Q: What surface does this nanobody cover on its target, the holo-[acyl-carrier-protein] synthase from Lachnospiraceae?

The target sequence is: MILGIGCDILEIARLEKLVKNNYTHRVFTEEERRQSEGKLSRLAGDFSVKEAVSKCFGTGVRSFSLLDIEVLRDSLGKPYVKLYGGAEKIFLEMGGKALHVSISNTGDLVMAYALMEGEGF

The starting nanobody is: QVQLQESGGGLVQPGGSLRLSCIASGRTSSIYTMGWFRQVPGKERTFVSGINFERGETYYVNSVKGRFTISRDRAKNTVYLQMNSLKPEDTAVYYCAATLPGSRFAYWGQGTQVTVSS

The predicted pose of the binder on its target:
């Protein structure tokens, strides 16, 4: 059963303000920053996933940190998420079974989708 | 594969206590989070409490905060739910569940009955 879907699209340049203002640690985990290798397009994709996942929860006002949604790549380069804190609590309370994410970018834009499956554990 | 086995359910009076146990076996090193759900007949399973194995964070639904405590014994591959100040509305079948990183599939136990009744 589909419990939620979210999408997000953003300009990669939006991340320039976060980097310039030294705010990346407030949004990205140490591992996300390490894996990005300083690339704005990578950070923009991760940010877009965090927004898309937040929209999957459908809560309106966010009761969790974006640090609670960690966006990584597996050995094949496929994006996946780890949830912590308030985000994991919401996922569990909603009866989440799986959280699927995808990232696409072209030119100056990045887009992310998130889909949350439910159906009991 | 992971197998989960619950124990510790039973009949108690209101205000009483029970301790549920869930023993994990098989490929337990892959477990990301373990938790407890409960089901009242005719209703969907609902979340009760969870523990994240990577950061050790614990989660509780509001109705059990302050009364229930989740904990882990890593050496025994066991997760416990200490249930204090039990109320009739806590009556349900309690299921242990475990997830892998990326949350692709959950594993469930068979359930253990908890009945809170005068």
């Amino acid at each position: 059963m589909i419990l939620g879907i979210g999408c997000d699209i953003l300009e990669i340049a939006r991340l320039e303000k976060l980097v310039k203002n030294n705010y990346t640690h407030r949004v990205f985990t140490e591992e996300e920053r390490r894996q990005s290798e300083g690339k704005l397009s990578r950070l923009a994709g991760d940010f877009s996933v965090k927004e898309a996942v937040s929209k999957c929860f459908g809560t309106g006002v966010r009761s969790f940190s974006l640090l609670d949604i960690e966006v990584l790549r597996d050995s094949l380069g496929k994006p996946y998420v780890k949830l912590y804190g308030g985000a994991e609590k919401i996922f569990l309370e909603m009866g989440g079974k799986a959280l699927h994410v995808s990232i696409s970018n072209t030119g100056d834009l990045v887009m992310a989708y998130a889909l949350m499956e439910g159906e009991g554990f | 594969q992971v197998q989960l086995q619950e124990s510790g359910g039973g009949l108690v009076q209101p205000g009483g206590s029970l301790r549920l146990s869930c023993i994990a076996s098989g490929r337990t090193s892959s477990i990301y989070t373990m938790g407890w759900f409960r089901q009242v007949p005719g209703k969907e399973r609902t979340f009760v409490s969870g523990i994240n194995f990577e950061r050790g964070e614990t989660y509780y639904v509001n109705s059990v905060k302050g009364r229930f405590t989740i904990s882990r014994d890593r050496a025994k591959n066991t997760v416990y739910l200490q249930m204090n100040s039990l109320k009739p509305e806590d009556t349900a079948v309690y299921y242990c569940a475990a997830t892998l990183p990326g949350s692709r599939f959950a594993y469930w136990g068979q359930g253990t009955q908890v009945t809170v009744s005068s």

A: It covers strands, a neighbouring helix and the loop leading into that helix, and it reaches the target's C-terminal tail. All structures and effects on binding here are computed rather than measured, so they may be mistaken. Numbering runs sequentially along each chain, without an antibody scheme.

The binder's CDR1 and CDR2 meet the target mainly from K82 to L92, while CDR3 lies against target F91 and K97. The framework touches target L92, E93 and F121.

Q: What happens with Y59N in the binder's CDR2?

A: Y59 rests against target G85, E88, K89 and L92, and hydrogen bonds to E88 and the G85 backbone. The replacement is predicted to be strongly deleterious, so the starting design remains the running best. No reliable pose emerges, but asparagine is probably too short to cover the helix and reach the same partners.

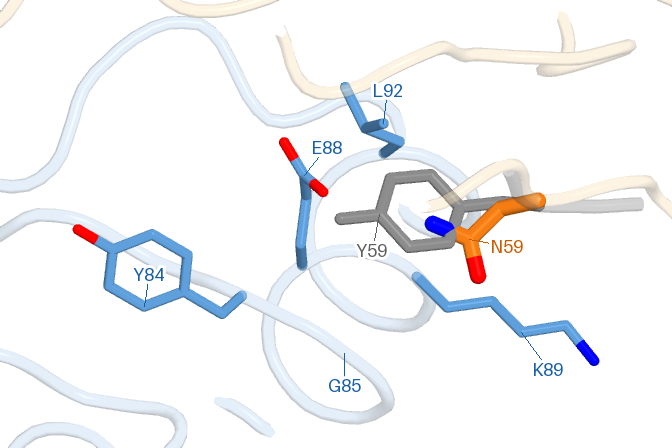
Y59N beside target G85, E88, K89 and L92, with the old side chain gray, the new one orange and target residues blue. Dashes in these pictures mark polar contacts in a single prediction; a bond that most other predictions lack is treated as absent in the text.

Q: How about T33Y together with F105L?

A: T33 in CDR1 touches and hydrogen bonds to target E88, and F105 in CDR3 leans on target K97. This mutant is expected to be a much weaker binder and is dropped. Its placement is uncertain. Tyrosine may crowd the space around E88, though this pair alone cannot show which replacement is responsible.

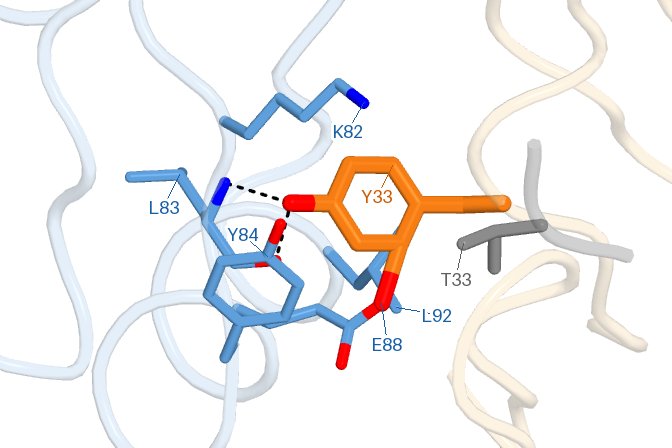
T33Y near target K82, Y84, E88 and L92.

Q: And F105L by itself?

A: Here only the ring lying against target K97 is exchanged. The replacement is predicted to be beneficial, and the mutant becomes the running best. L105 still touches K97, and their backbones now form a hydrogen bond. Elsewhere, the backbone of binder Y60 bonds to target K89, binder S103 bonds to the target V81 backbone, and binder E57 is no longer close to the like charge of target E88.

The smaller leucine may let CDR3 settle closer to the target strand. The result also points to T33Y as the trouble in the previous pair.

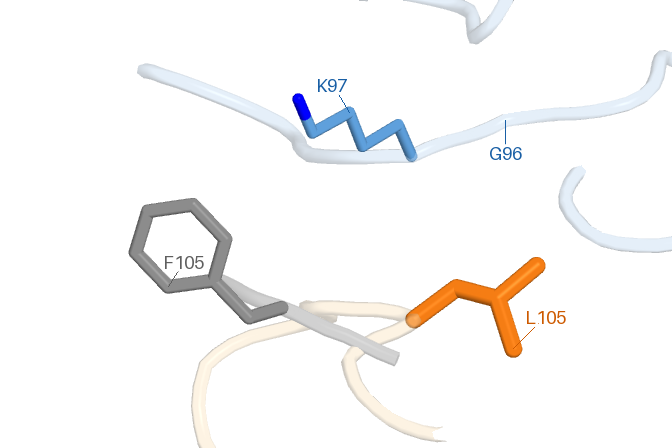
F105L beside target G96 and K97, with the old binder laid onto the new pose.

Q: With L105 in place, what do T33S and Y59R do?

A: T33 and Y59 both hydrogen bond to target E88, and Y59 also covers the start of the helix. A much weaker binder is expected, and neither replacement is kept. The new contacts cannot be assigned. Arginine might seem a natural partner for E88, but a flexible charged chain may be a poor substitute for a flat ring, and serine also removes threonine's methyl group.

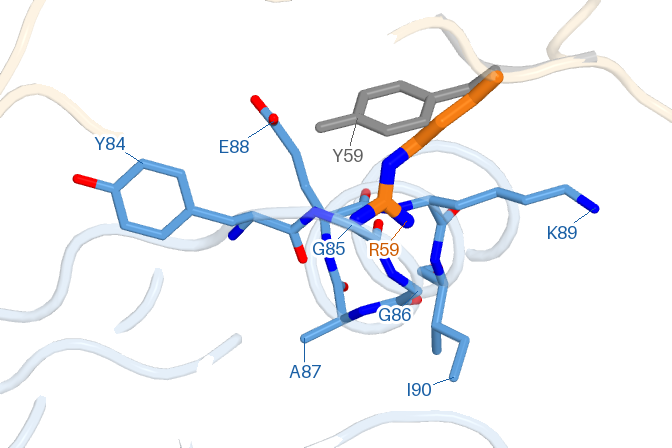
Y59R laid onto the earlier pose, near target G85, E88 and K89.

Q: What about lysine there, Y59K?

A: This gives up the tyrosine's contacts with target G85, E88, K89 and L92. It is predicted to be highly deleterious, and no dependable binding mode appears. Lysine could in principle pair with E88, but it lacks the ring's broad surface and would bring a positive charge near K89.

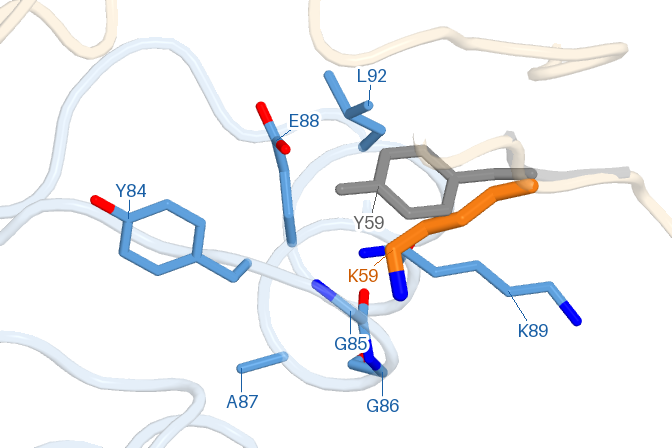
Y59K overlaid on the earlier pose, among target G85, E88, K89 and L92.

Q: Elsewhere in CDR2, how does R55A with E57S fare?

A: R55 lies against target Y84, and E57 hydrogen bonds to the target G85 backbone. Shortening both is expected to give a far weaker binder. The complex is too uncertain to read, but the shorter side chains plausibly loosen the hold on this target loop. Their separate effects are unknown.

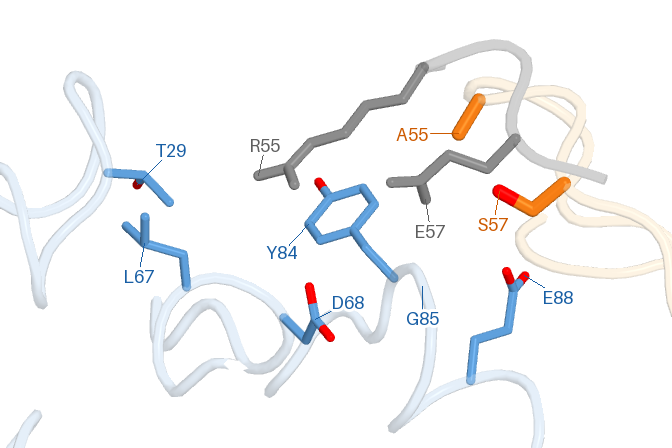
R55A and E57S with target L67, D68, Y84, G85 and E88.

Q: What does P101F do in CDR3?

A: P101 has no consistent contact with the target in the running best. Its replacement is predicted to be severely deleterious, with no trustworthy pose. Lost contacts do not explain this. Proline may help shape CDR3, or the phenyl ring may find no room.

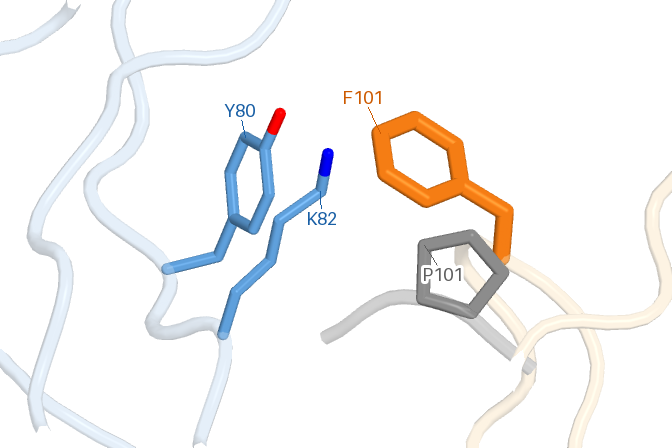
P101F laid onto the earlier pose, near target Y80 and K82.

Q: And the pair E54L and R55Y?

A: Both old residues touch target Y84. Binder E54 also hydrogen bonds to it and forms a salt bridge with target K82, while sitting near the like charge of target E70. The mutant is expected to be a much weaker binder. Its geometry is unresolved, but losing the salt bridge and hydrogen bond may outweigh any relief from repulsion, and the new tyrosine may carry its own cost.

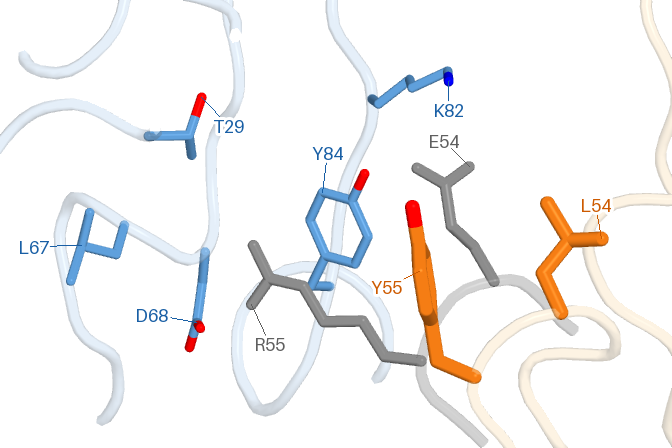
E54L and R55Y overlaid on the earlier pose, with target L67, D68, K82 and Y84.

Q: What about Y32D in CDR1?

A: In the running best, Y32 lies against target K82 and Y84 and hydrogen bonds to the target L83 backbone. Aspartate is predicted to be strongly deleterious, and the binder cannot be placed with confidence. Although an acid might attract K82, this one is probably too short to supply the ring's packing, and it cannot donate a hydrogen bond as tyrosine can.

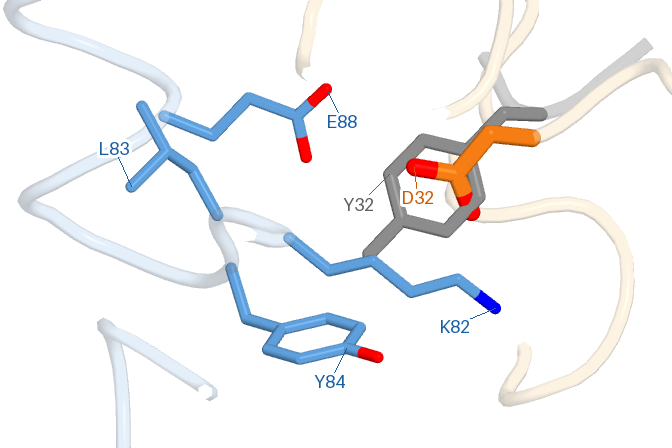
Y32D beside target K82, L83, Y84 and E88.

Q: How does Y59R behave when T33 is left alone?

A: Only the tyrosine covering target G85 and the adjoining helix changes. The expectation is a far weaker binder, again without a settled pose. Y59R is therefore damaging enough by itself, and the effect of T33S remains open. As with lysine, positive charge apparently cannot make up for the tyrosine's fit.

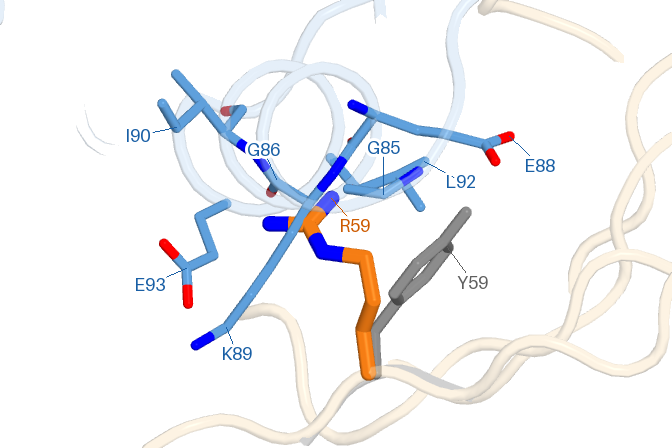
Y59R laid onto the earlier pose, near target G85, E88, K89 and L92.

Q: What happens with L105D?

A: L105 touches target K97 and bonds to it backbone to backbone. The replacement is predicted to be very deleterious. No clear arrangement emerges, so there is no evidence of a salt bridge to K97. The site probably favors a nonpolar group against the lysine's hydrocarbon stem, where a carboxylate would be costly to strip of water.

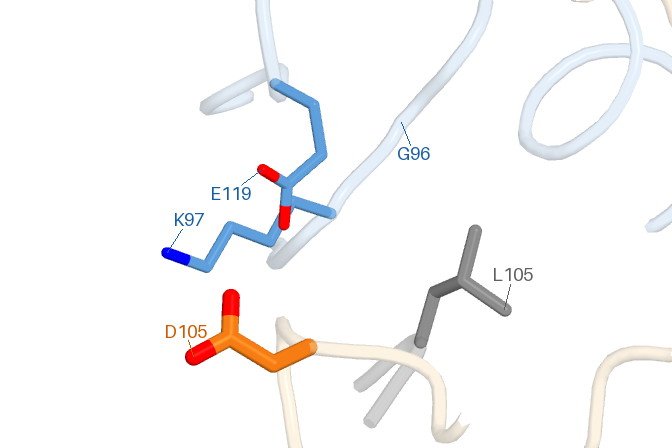
L105D overlaid on the earlier pose, with target G96, K97 and E119.

Q: And a large nonpolar residue, L105W?

A: Tryptophan takes over leucine's place against target K97. This mutant is expected to be a much weaker binder, so leucine stays. W105 keeps the backbone bond to K97, but its side chain now rests on target L92 and F121.

Binder N52 gains contact with target Y84, and binder R55 gains a salt bridge to target D68 and a bond to the target L67 backbone. However, binder Y32 and Y60 lose their hydrogen bonds to target L83 and K89, respectively, and binder F47 leaves target E93. The bulky ring seems to shift the whole interface, at a cost the new contacts do not repay.

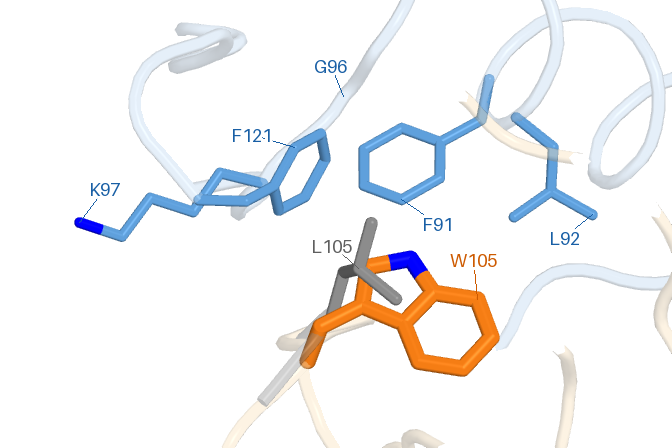
L105W among target F91, L92, K97 and F121.

Q: What of G102F combined with L105H?

A: G102 in CDR3 only grazes target Y80, V81, K82 and L99, while L105 sits on target K97. Together the replacements are predicted to be highly deleterious, leaving the pose undefined. Phenylalanine may be too large for the glycine's space, and histidine may be too polar to stand in for leucine. Either could be responsible.

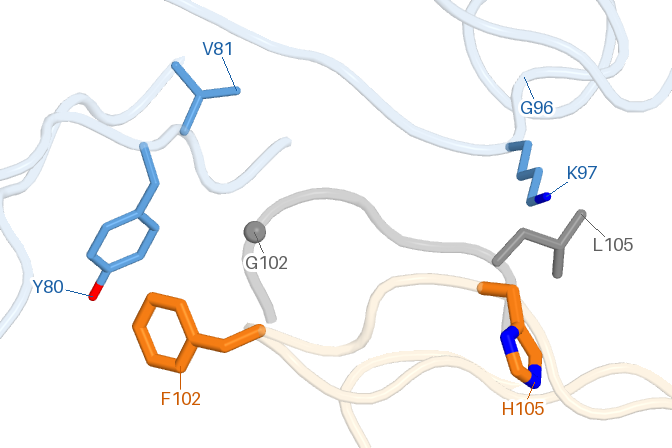
G102F and L105H laid onto the earlier pose, near target Y80, V81, G96 and K97.

Q: Suppose Y59W comes with L105F?

A: Y59 lies on the target helix and bonds to G85 and E88 there, and L105 meets target K97. A far weaker binder is expected, with no reliable picture of its contacts. Restoring phenylalanine undoes the earlier gain. Tryptophan probably adds a penalty, since it is aromatic but larger than tyrosine and lacks its hydroxyl.

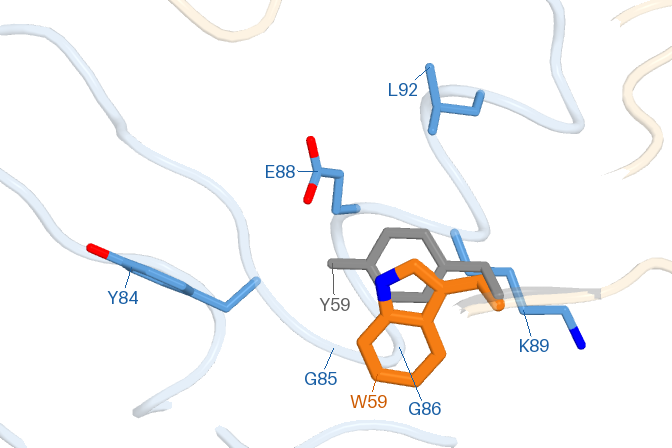
Y59W overlaid on the earlier pose, beside target G85, E88, K89 and L92.

Q: What does Y59N do now that the binder carries L105?

A: Y59 has the same contacts as at the start, with target G85, E88, K89 and L92. Asparagine is once more predicted to be strongly deleterious, and no convincing complex forms. The improvement in CDR3 apparently cannot compensate for losing this tyrosine.

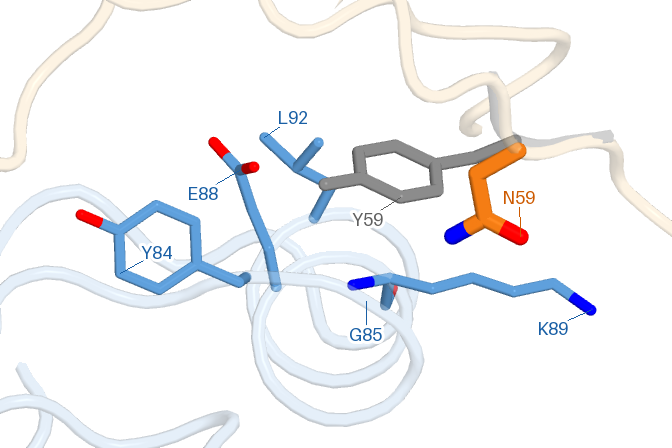
Y59N laid onto the earlier pose, with target Y84, G85, E88, K89 and L92.

Q: How about N52R with E54H?

A: In CDR2, N52 hydrogen bonds to target E88, and E54 engages target K82 and Y84. The mutant is expected to be a much weaker binder, and its docking is uncertain. Arginine may be too long for the space by E88, while histidine gives up the salt bridge to K82. The two effects cannot be separated.

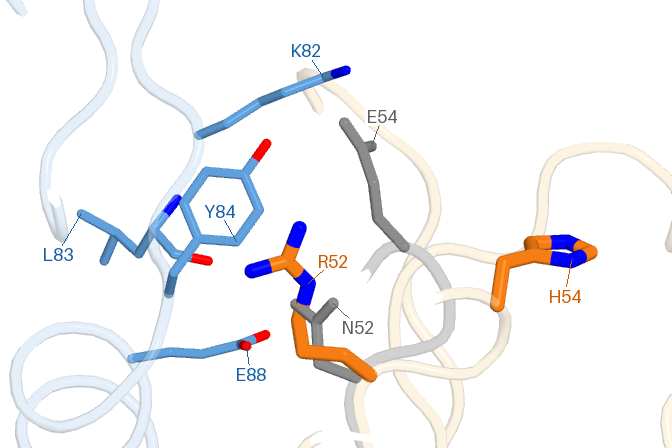
N52R and E54H overlaid on the earlier pose, near target K82, L83, Y84 and E88.

Q: And T33R alone?

A: T33 sits against target E88 and hydrogen bonds to it. Arginine here is predicted to be severely deleterious, so the running best still carries only F105L. R33 does form a salt bridge with E88 and reaches target L92.

Its neighbours rearrange as well. Binder N52 touches target Y84 and bonds to the target L83 backbone, while binder Y32 loses its bond to that backbone. Binder E54 shifts its packing from target Y84 to K82, and binder F47 loses target E93. Making room for the long side chain probably costs more than the salt bridge returns.

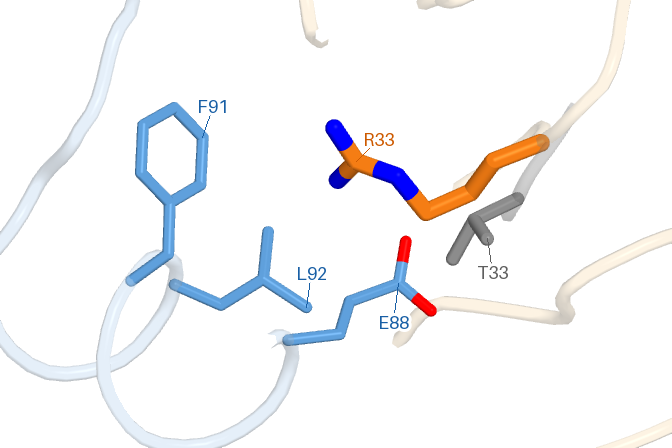
T33R beside target E88, F91 and L92.

Q: What do Y32H and G102S do together?

A: Y32 rests on target K82 and Y84 and bonds to the L83 backbone, while G102 lightly brushes target Y80, V81, K82 and L99. This mutant is expected to be a stronger binder and becomes the running best. H32 preserves the tyrosine's contacts, and S102 now sits against Y80.

Binder P101 comes to touch target K82, and binder R55 gains a salt bridge to target D68 and a bond to the target L67 backbone. Binder S103 loses contact with target F91, as does binder W108 with target F121. A smaller ring that can still donate a hydrogen bond, plus a modest addition at 102, may seat the loops more snugly, but neither replacement can be credited alone.

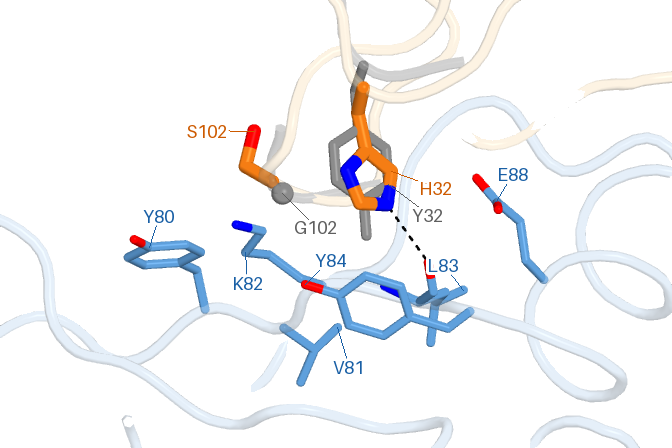
Y32H and G102S with target Y80, V81, K82, L83 and Y84.

Q: Which design is the best overall?

A: The one carrying Y32H, G102S and F105L, which is expected to be a much stronger binder than the start and has a confidently modelled interface.

Its sequence is: QVQLQESGGGLVQPGGSLRLSCIASGRTSSIHTMGWFRQVPGKERTFVSGINFERGETYYVNSVKGRFTISRDRAKNTVYLQMNSLKPEDTAVYYCAATLPSSRLAYWGQGTQVTVSS

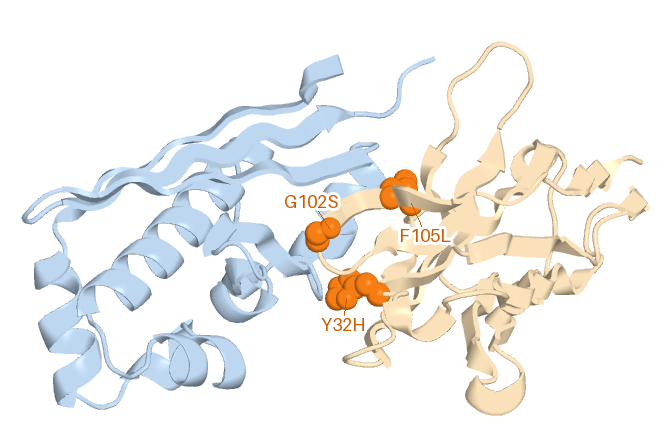
The whole final complex, with the target pale blue, the binder pale orange and the side chains of Y32H, G102S and F105L as orange spheres.

Q: What does this target want from a binder?

A: The predictions favor tyrosine at binder position 59, covering the target helix and bonding to G85 and E88, with the compact, polar T33 and N52 of the binder also holding E88. At binder position 32 they favor a ring that rests on target K82 and Y84 and bonds to the L83 backbone. Binder E54, R55 and E57 seem worth keeping for their links to target K82, D68 and G85, respectively, although they change only in paired replacements.

In CDR3, the preference is for proline at 101, a small residue at 102 and a medium nonpolar one such as leucine at 105. These appear to let the backbones of binder S103 and L105 pair with target V81, L99 and K97.

The predictions argue against bulk at binder position 33, tryptophan at 105, aspartate at 32 or 105, and trading a close fit for a charge simply because an opposite charge is nearby. They favor modest changes in size that preserve the existing hydrogen bonds.